# Mutations at the interface of a minibinder with ribosomal protein bS16

The target is the bacterial small ribosomal subunit protein bS16: MIRIRLRRTGKKGYPLYRVVVANSPDRRDGRFIETLGSYDPHQDPPRVTINADRAREWLSKGAQPSEAAEKILVRAGVLERKPPVVKKKAARPAASTDSAE

The starting design is an 85-residue minibinder: HHKVRIAERQIKKVIRKARKQIRKIFRKYFRKAMAEIEELARKGEASDDKGVMVFLKYYEIAQKEARKVVRKSRRKRIKILRKLQ

The predicted pose of the binder on its target:
């Protein structure tokens, strides 16, 4: 299974992240197929850089983003923001669906 | 003119103070994120995806607090401009 996930880089105590395409079950710190971009939380605002064309191509091939990778891809404008997931049917009023702009 | 220049200086002070407060907010929550990530690492519960989720969580909290500062700053600036009338 092809996955899109985060891979920490940078020095100890100074995390930087790459957004990578990897084959599951490869080791987390091992092989990866392609780097799609980066996430730098030290910037204000945090810096997100994504090759959108490559990311869309991998997504169209069925690559599965982790929860973190999905949120990064949304911030990059590659994925659309999903409505909040309601675990219980009666828990949320329609107000959250009204904010779908 | 003299009143306008005074108002301009007051508005610049309000903006500068708000920016300073906002920088402090983002620094505060960045430090909290780093501390939480370090704690997860000590517990052996860390992953690279979890680290990013922690940063995103605290960034959202910081944005909510910063928006309050922005609203307060805007109200002060409007009050200053109304005194020119």
């Amino acid at each position: 299974m092809i996955r899109i996930r985060l891979r920490r880089t940078g020095k100890k105590g100074y995390p930087l992240y790459r957004v990578v395409v990897a084959n599951s079950p490869d080791r987390r710190d091992g092989r990866f197929i392609e780097t799609l971009g980066s996430y730098d939380p030290h910037q204000d605002p945090p810096r997100v850089t994504i090759n959108a064309d490559r990311a869309r191509e991998w997504l169209s091939k069925g690559a599965q983003p982790s929860e973190a990778a999905e949120k990064i891809l949304v911030r990059a404008g590659v994925l659309e923001r999903k409505p909040p997931v309601v675990k219980k049917k009666a828990a949320r009023p329609a107000a959250s669906t009204d904010s779908a702009e | 003119h003299h009143k306008v220049r005074i108002a301009e200086r007051q508005i610049k002070k309000v903006i500068r103070k708000a920016r300073k407060q906002i920088r402090k907010i983002f620094r505060k929550y960045f430090r909290k994120a780093m501390a939480e990530i370090e704690e997860l690492a000590r517990k052996g519960e860390a992953s690279d995806d979890k680290g990013v989720m922690v940063f995103l969580k605290y960034y959202e909290i910081a944005q909510k607090e910063a928006r309050k500062v922005v609203r307060k700053s805007r109200r002060k600036r409007i009050k200053i401009l109304r005194k020119l009338q």

The target site spans strand residues (Leu6, Arg7, Arg8, Pro15, Tyr17, Tyr39), a loop from Pro41 to Pro46, and a helix that follows Ser66 and presents Glu67, Ala68, Lys71, Ile72 and Arg75. The binder meets it mainly through helix 2, with further contacts from Phe30 and Met34 on helix 1.

Every structure and binding outcome described here is computed rather than measured. Each step mutates the incumbent, the best design so far, and is judged against it.

## Step 1: D48N/M53D

Binder Asp48 lies against target Arg7 and Arg8, hydrogen-bonding to the Arg8 backbone, while Met53 covers target Glu67, Ala68 and Lys71. D48N/M53D appears highly detrimental to predicted binding. No reliable complex emerges, but removing an acid beside arginines and adding one near Glu67 could both be electrostatically costly.

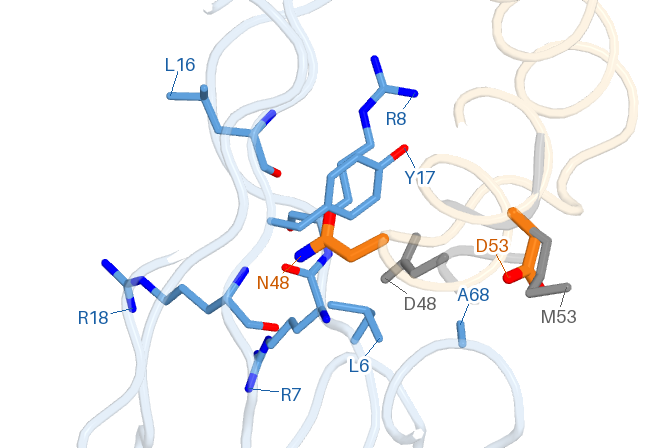
D48N/M53D laid onto the incumbent's pose near target Arg7, Arg8 and Ala68, with old side chains gray, new ones orange and target residues blue. Here and below, any dashes link polar atoms that lie close in one sampled model; a bond that most other predictions lack is treated as absent in the text.

## Step 2: D48N/L56I

The change is D48N/L56I, replacing the aspartate beside target Arg8 and a leucine that reaches target Lys71, Ile72 and Arg75. The predicted hold on the target is looser. Asn48 touches target Leu6, Arg7 and Arg8 but lacks the backbone hydrogen bond, and the β-branched Ile56 retains only Lys71. These losses seem to outweigh a new hydrogen bond from binder Tyr59 to target Asp44.

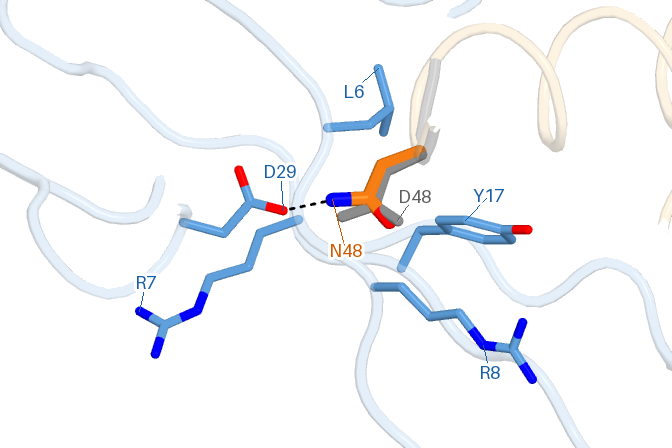
D48N beside target Leu6, Arg7 and Arg8.

## Step 3: M53H/F55I/Y59I

Binder Met53 rests on the target helix, Phe55 on target Pro15, Tyr17, Tyr39 and Pro41, and Tyr59 on target Pro45, Pro46 and Arg75. M53H/F55I/Y59I gives a far worse predicted binder. Its placement is uncertain, though aromatic rings stack well on prolines and isoleucines may be poor substitutes.

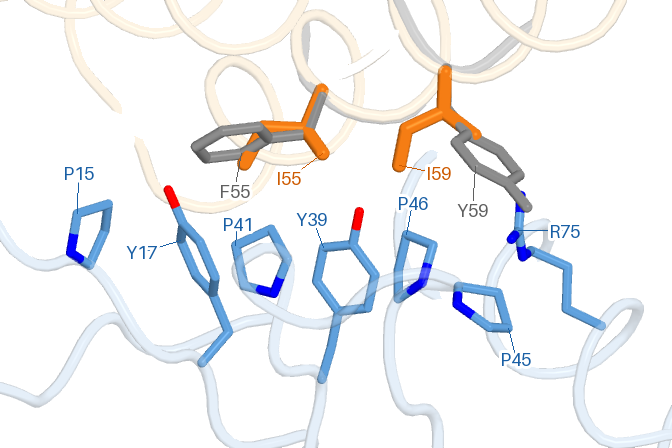
F55I/Y59I laid onto the incumbent's pose near target Tyr17, Pro41 and Pro46.

## Step 4: D49E/F55I/L56R

Binder Asp49 hydrogen-bonds to target Ser66 and the Leu6 backbone, Phe55 covers the target's proline and tyrosine patch, and Leu56 meets its helix. D49E/F55I/L56R is predicted to render the binder far less potent than the incumbent. No dependable pose results. Plausibly, Arg56 is repelled by target Lys71 and Arg75, and the longer Glu49 overshoots its partners.

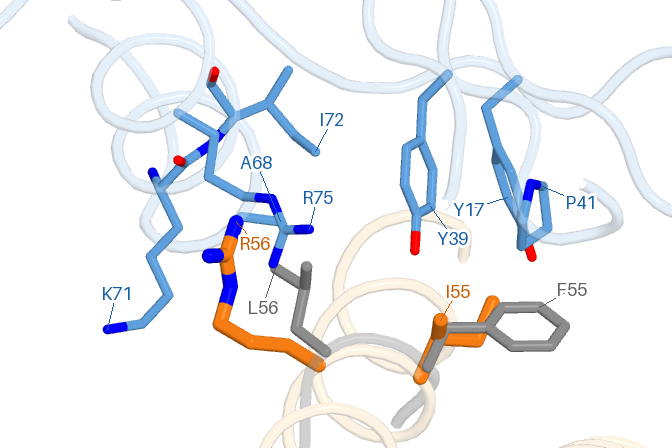
F55I/L56R laid onto the incumbent's pose near target Tyr39, Lys71 and Arg75.

## Step 5: D48E/F55R

Binder Asp48 bonds to the backbone of target Arg8, and Phe55 sits among the target's prolines and tyrosines. In the model, D48E/F55R appears strongly detrimental to binding. The new contacts cannot be trusted, but placing a charge on a largely nonpolar patch is a likely cost.

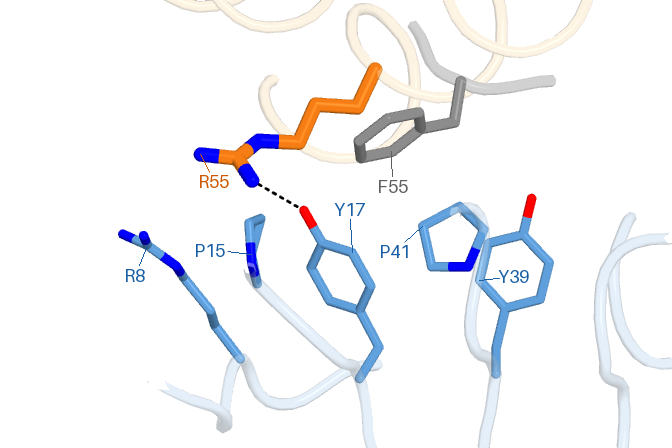
F55R with target Pro15, Tyr17, Tyr39 and Pro41.

## Step 6: F30I/D48Y/Y59M

The change is F30I/D48Y/Y59M, where Phe30 touches target Pro41 and His42, Asp48 the target's strand arginines, and Tyr59 the far end of its loop. The computed hold is much looser. With no credible pose, one can only infer a penalty for removing rings from the loop or crowding the strand with tyrosine.

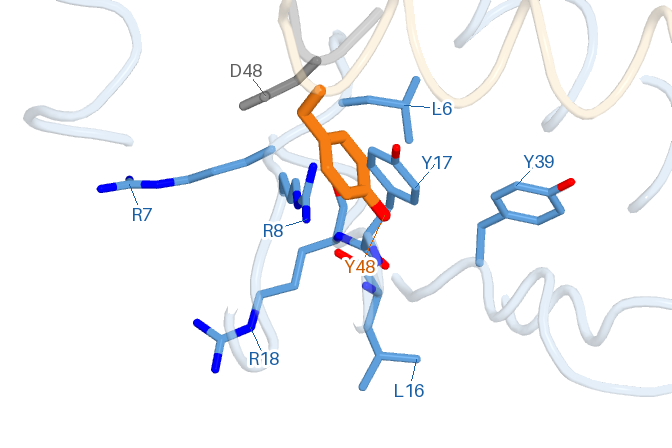
D48Y laid onto the incumbent's pose near target Leu6, Arg7 and Arg8.

## Step 7: D48E/L56Y

Binder Asp48 adjoins target Arg7 and Arg8, and Leu56 fits against target Lys71, Ile72 and Arg75. D48E/L56Y yields a much worse binder in the prediction. The complex is poorly defined. Since charge is conserved and both side chains grow, size or shape is the likelier problem.

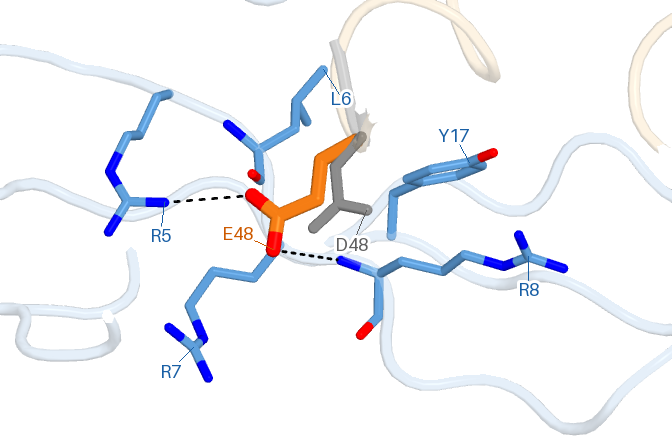
D48E with target Arg5, Leu6, Arg7 and Arg8.

## Step 8: V52I/L56E/Y59N

Binder Val52 occupies a pocket of target Leu6, Tyr17, Tyr39, Ala68 and Ile72, while Leu56 and Tyr59 both reach target Arg75. By prediction, V52I/L56E/Y59N leaves the binder far less potent than the incumbent. No convincing arrangement is found. Although glutamate might complement the target's basic residues, making this binder face polar probably sacrifices hydrophobic packing.

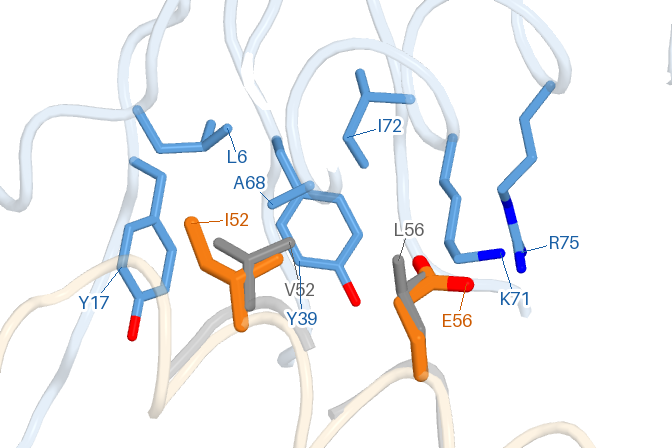
V52I/L56E laid onto the incumbent's pose near target Leu6, Ile72 and Arg75.

## Step 9: F26Y/F30R/G51E

Binder Phe26 grazes target Asp44, Phe30 lies on target Pro41 and His42, and Gly51 scarcely reaches target Tyr17. F26Y/F30R/G51E appears beneficial to predicted binding and replaces the starting design as the incumbent.

Glu51 forms a salt bridge with target Arg8 and both leans on and hydrogen-bonds to Tyr17. Tyr26 settles against Asp44, while Arg30 keeps only His42. Filling the space above a glycine with a complementary acid is the most evident explanation, although the step does not isolate it.

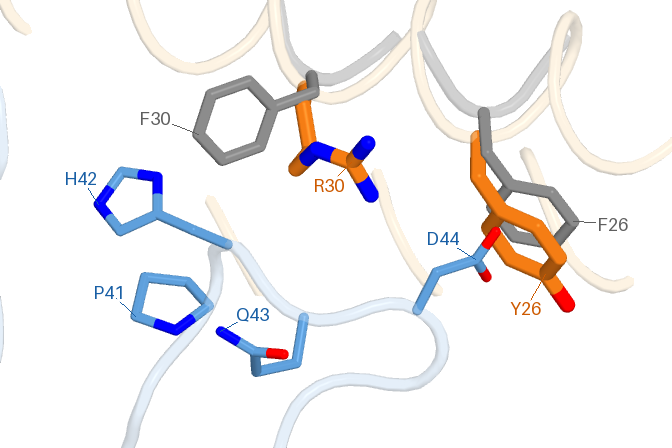
F26Y/F30R beside target Pro41, His42, Gln43 and Asp44.

## Step 10: D48E/V52F/M53K

The change is D48E/V52F/M53K, at binder residues that meet target Arg8, the pocket and Glu67, respectively. The modelled hold is far looser. Glu48 keeps the backbone hydrogen bond and Lys53 forms a salt bridge with Glu67, while Phe52 trades target Tyr17 for Lys71. However, binder Asp49 loses its bond to target Leu6, and Leu56 leaves target Ile72 and Arg75. Added bulk may be disturbing the fit of neighbouring residues.

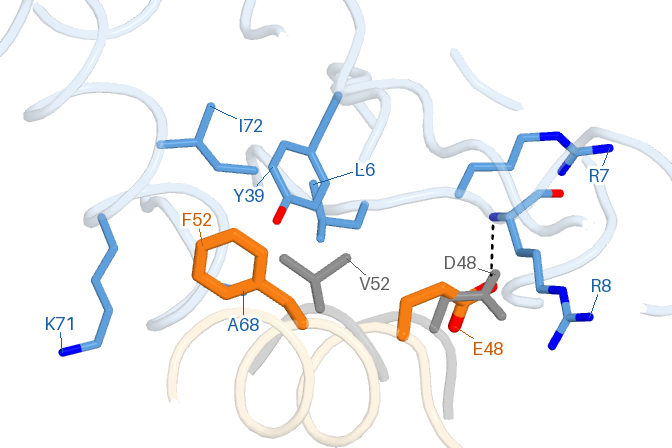
D48E/V52F with target Leu6, Arg8, Tyr39 and Ile72.

## Step 11: Y26F/A62Y

Binder Tyr26 rests on target Asp44, and Ala62 makes no lasting contact. Y26F/A62Y gives a better predicted binder, which becomes the incumbent.

The restored Phe26 spreads over target His42, Gln43 and Asp44. Tyr62 lies against Asp44 and hydrogen-bonds to it, and binder Tyr59 gains a hydrogen bond to the same residue. Tyrosine offers reach and a hydroxyl that alanine lacks, so fuller engagement of the loop is a reasonable inference, with either mutation possibly contributing.

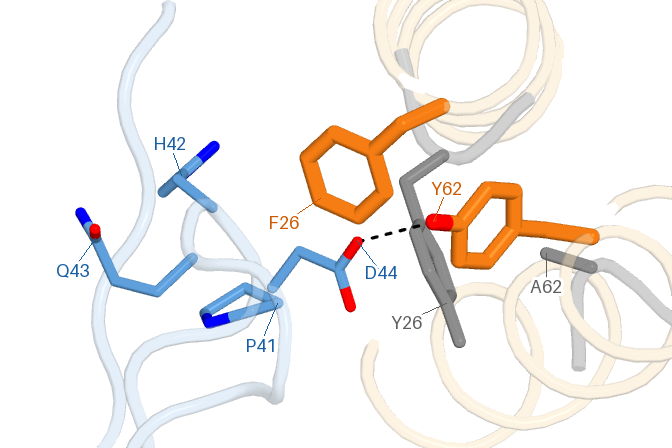
Y26F/A62Y with target His42, Gln43 and Asp44.

## Step 12: R30K/M53E

Binder Arg30 now only brushes target His42, and Met53 still covers target Glu67, Ala68 and Lys71. R30K/M53E is expected to leave the binder about as potent as the incumbent, which is retained. Lys30 rests on His42, while Glu53 keeps Ala68 but brings its negative charge near Glu67. Either both positions are tolerant, or a gain offsets a loss.

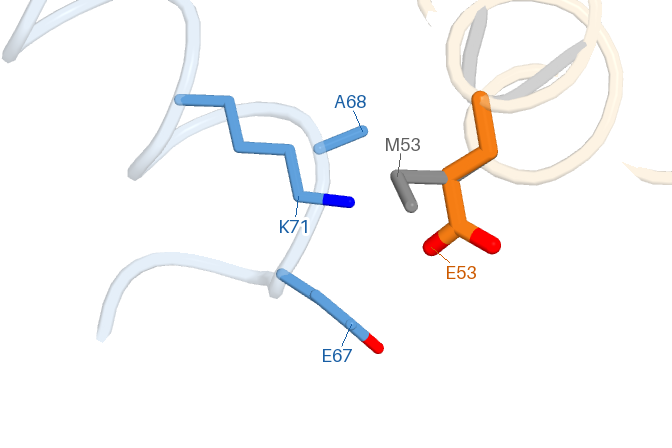
M53E beside target Glu67, Ala68 and Lys71.

## Step 13: D49I/L56M

Binder Asp49 bonds to target Leu6 and Ser66, and Leu56 touches target Lys71 and Arg75. D49I/L56M appears detrimental to computed binding. Ile49 contacts target Ser66 and Ala68, but its side chain cannot hydrogen-bond. Met56 exchanges target Arg75 for Tyr39, and binder Val52 loses target Ile72. The missing hydrogen bonds may matter more than the packing that binder Asp48 and Phe55 gain.

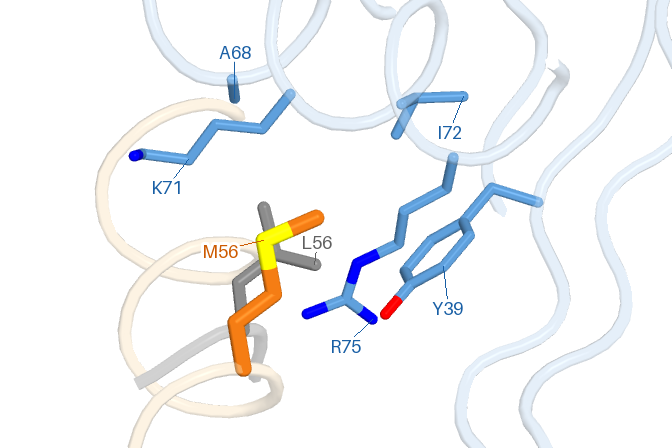
L56M with target Tyr39, Lys71 and Arg75.

## Step 14: F55L/Y59K

The change is F55L/Y59K, where Phe55 covers target Pro15, Tyr17 and Pro41, and Tyr59 bonds to target Asp44 while resting on Pro46. The predicted hold is much looser. Leu55 exchanges target Pro15 for Tyr39, and binder Met34 loses target Gly13. Lys59 keeps Pro46 but gives up the hydrogen bond and approaches target Arg75, so repulsion probably compounds the loss of aromatic surface.

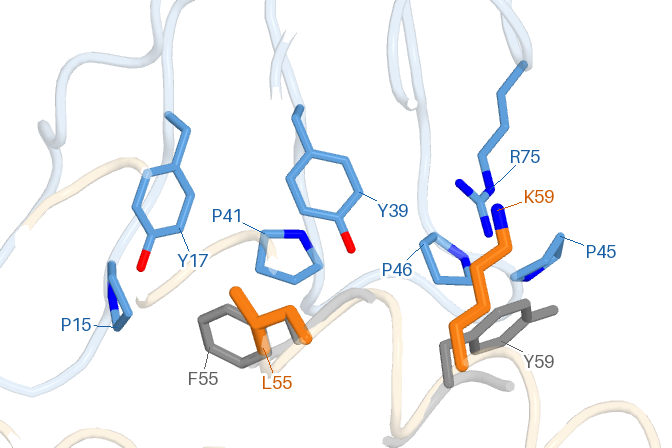
F55L/Y59K with target Pro15, Tyr17, Pro46 and Arg75.

## Step 15: F26K/V52F/F55E

Binder Phe26 lines the target loop, Val52 fills the pocket, and Phe55 covers the adjacent patch. F26K/V52F/F55E makes a far worse binder in the model. Phe52 keeps valine's partners, but Lys26 and Glu55 only skim the target. Binder Glu51 loses its hydrogen bond to target Tyr17, and contacts with target Gly13 and Arg75 lapse. Charged side chains seem unable to replace the rings' packing.

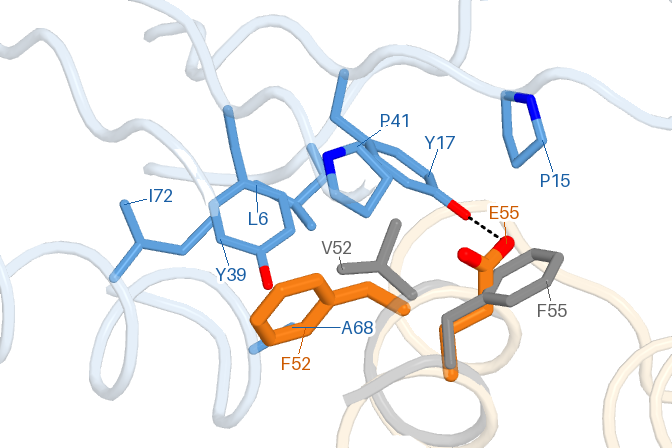
V52F/F55E near target Pro15, Tyr17 and Tyr39, with the incumbent laid onto the new pose.

## Step 16: F26Y/I37V/V52R

Binder Phe26 meets the target loop, Ile37 lightly touches target Arg8 and Tyr17, and Val52 sits in the pocket. F26Y/I37V/V52R is predicted to render the binder much less potent than the incumbent. The variant cannot be placed reliably. Tyr26 is accommodated in step 9 and I37V is conservative, so suspicion falls on burying a long, charged arginine in the hydrophobic pocket.

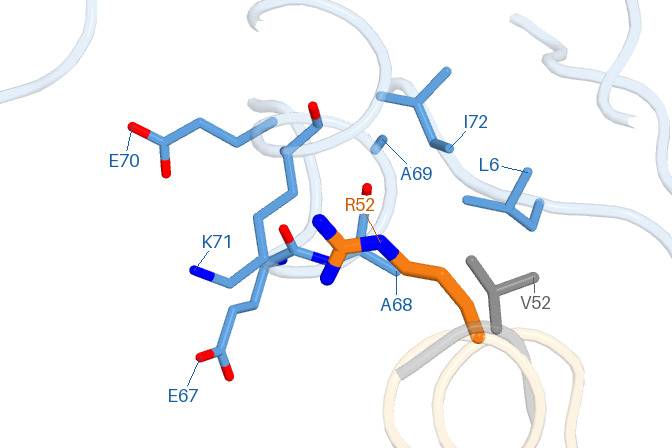
V52R laid onto the incumbent's pose near target Leu6, Ala68 and Ile72.

## Step 17: F26L/E51H/F55G

Binder Phe26 spans target His42 to Asp44, Glu51 engages target Arg8 and Tyr17, and Phe55 covers target Pro15, Tyr17 and Pro41. F26L/E51H/F55G appears severely detrimental to predicted binding. Leu26 and His51 make only glancing contact, Gly55 makes none that persists, and binder Met34 leaves target Gly13 and Pro15. Gains elsewhere, including a hydrogen bond from binder Arg30 to the target His42 backbone, apparently cannot offset the lost packing and salt bridge.

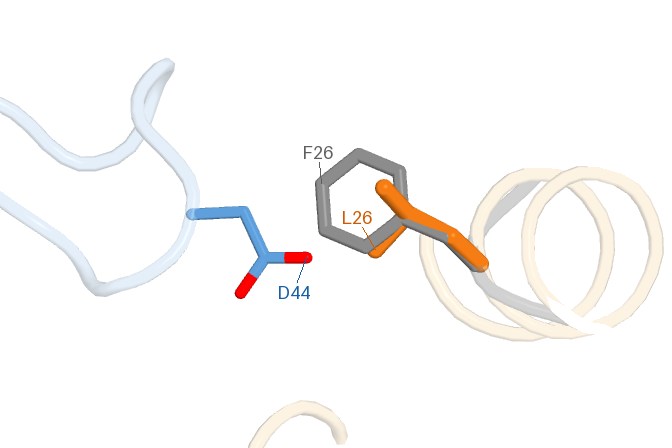
F26L beside target Asp44, with the incumbent laid onto the new pose.

## Step 18: D49R/E51Y

The change is D49R/E51Y, where Asp49 bonds to target Leu6 and Ser66, and Glu51 to target Arg8 and Tyr17. The expected hold is far looser. No trustworthy pose remains, but replacing both acids with bulky residues, one of them positive, probably suits the arginine-rich strand poorly.

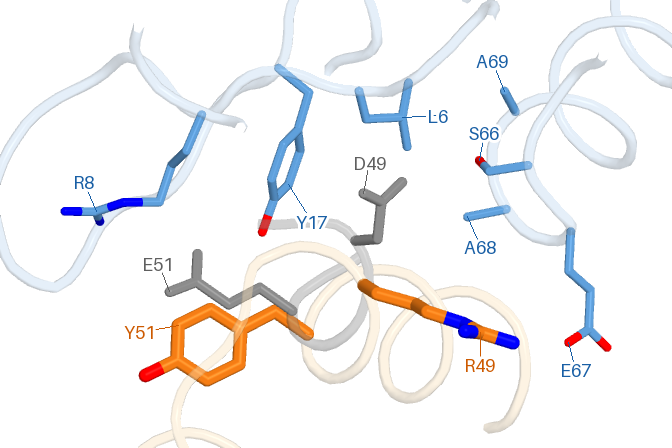
D49R/E51Y with target Leu6, Arg8, Tyr17 and Ser66.

## The final design: F30R/G51E/A62Y

The best design is the incumbent from step 11: HHKVRIAERQIKKVIRKARKQIRKIFRKYRRKAMAEIEELARKGEASDDKEVMVFLKYYEIYQKEARKVVRKSRRKRIKILRKLQ

It carries F30R/G51E from step 9 and A62Y from step 11, with position 26 returned to phenylalanine. Its interface is modelled with confidence, and it is predicted to bind far better than the starting design.

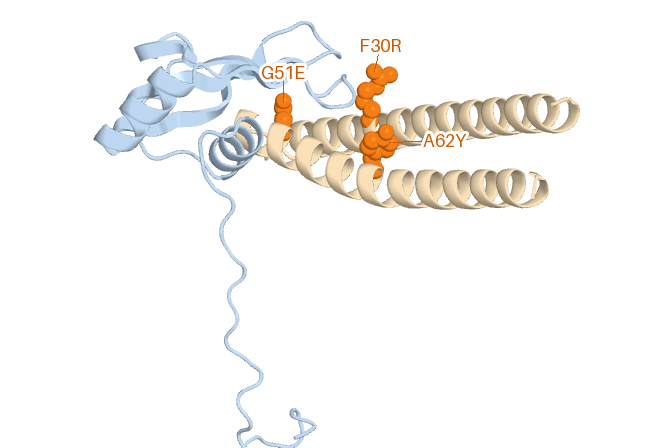
The final complex, with the target pale blue, the binder pale orange and side chains that differ from the start as orange spheres.

## What bS16 wants from a binder

Because every step combines mutations, preferences at single positions are inferences. Along binder helix 2, the predictions favor an acidic cluster followed by a hydrophobic and aromatic face. Short aspartates at 48 and 49 hydrogen-bond to the target's strand backbone and Ser66, and glutamate at 51 reaches target Arg8 and Tyr17. A compact valine at 52 suits the pocket, phenylalanine at 55 the proline and tyrosine patch, and leucine at 56 the target helix.

At the target loop, the predictions favor aromatic rings: tyrosines at binder positions 59 and 62 that hydrogen-bond to Asp44, and phenylalanine at 26 alongside. Binder Met34 adds packing against target Gly13 and Pro15, while positions 30 and 53 seem to allow some variation.

They disfavor designs that lengthen or neutralize the binder's aspartates, put bulk or charge at 52, remove the ring at 55, or bring positive charge near target Arg75 through 56 or 59.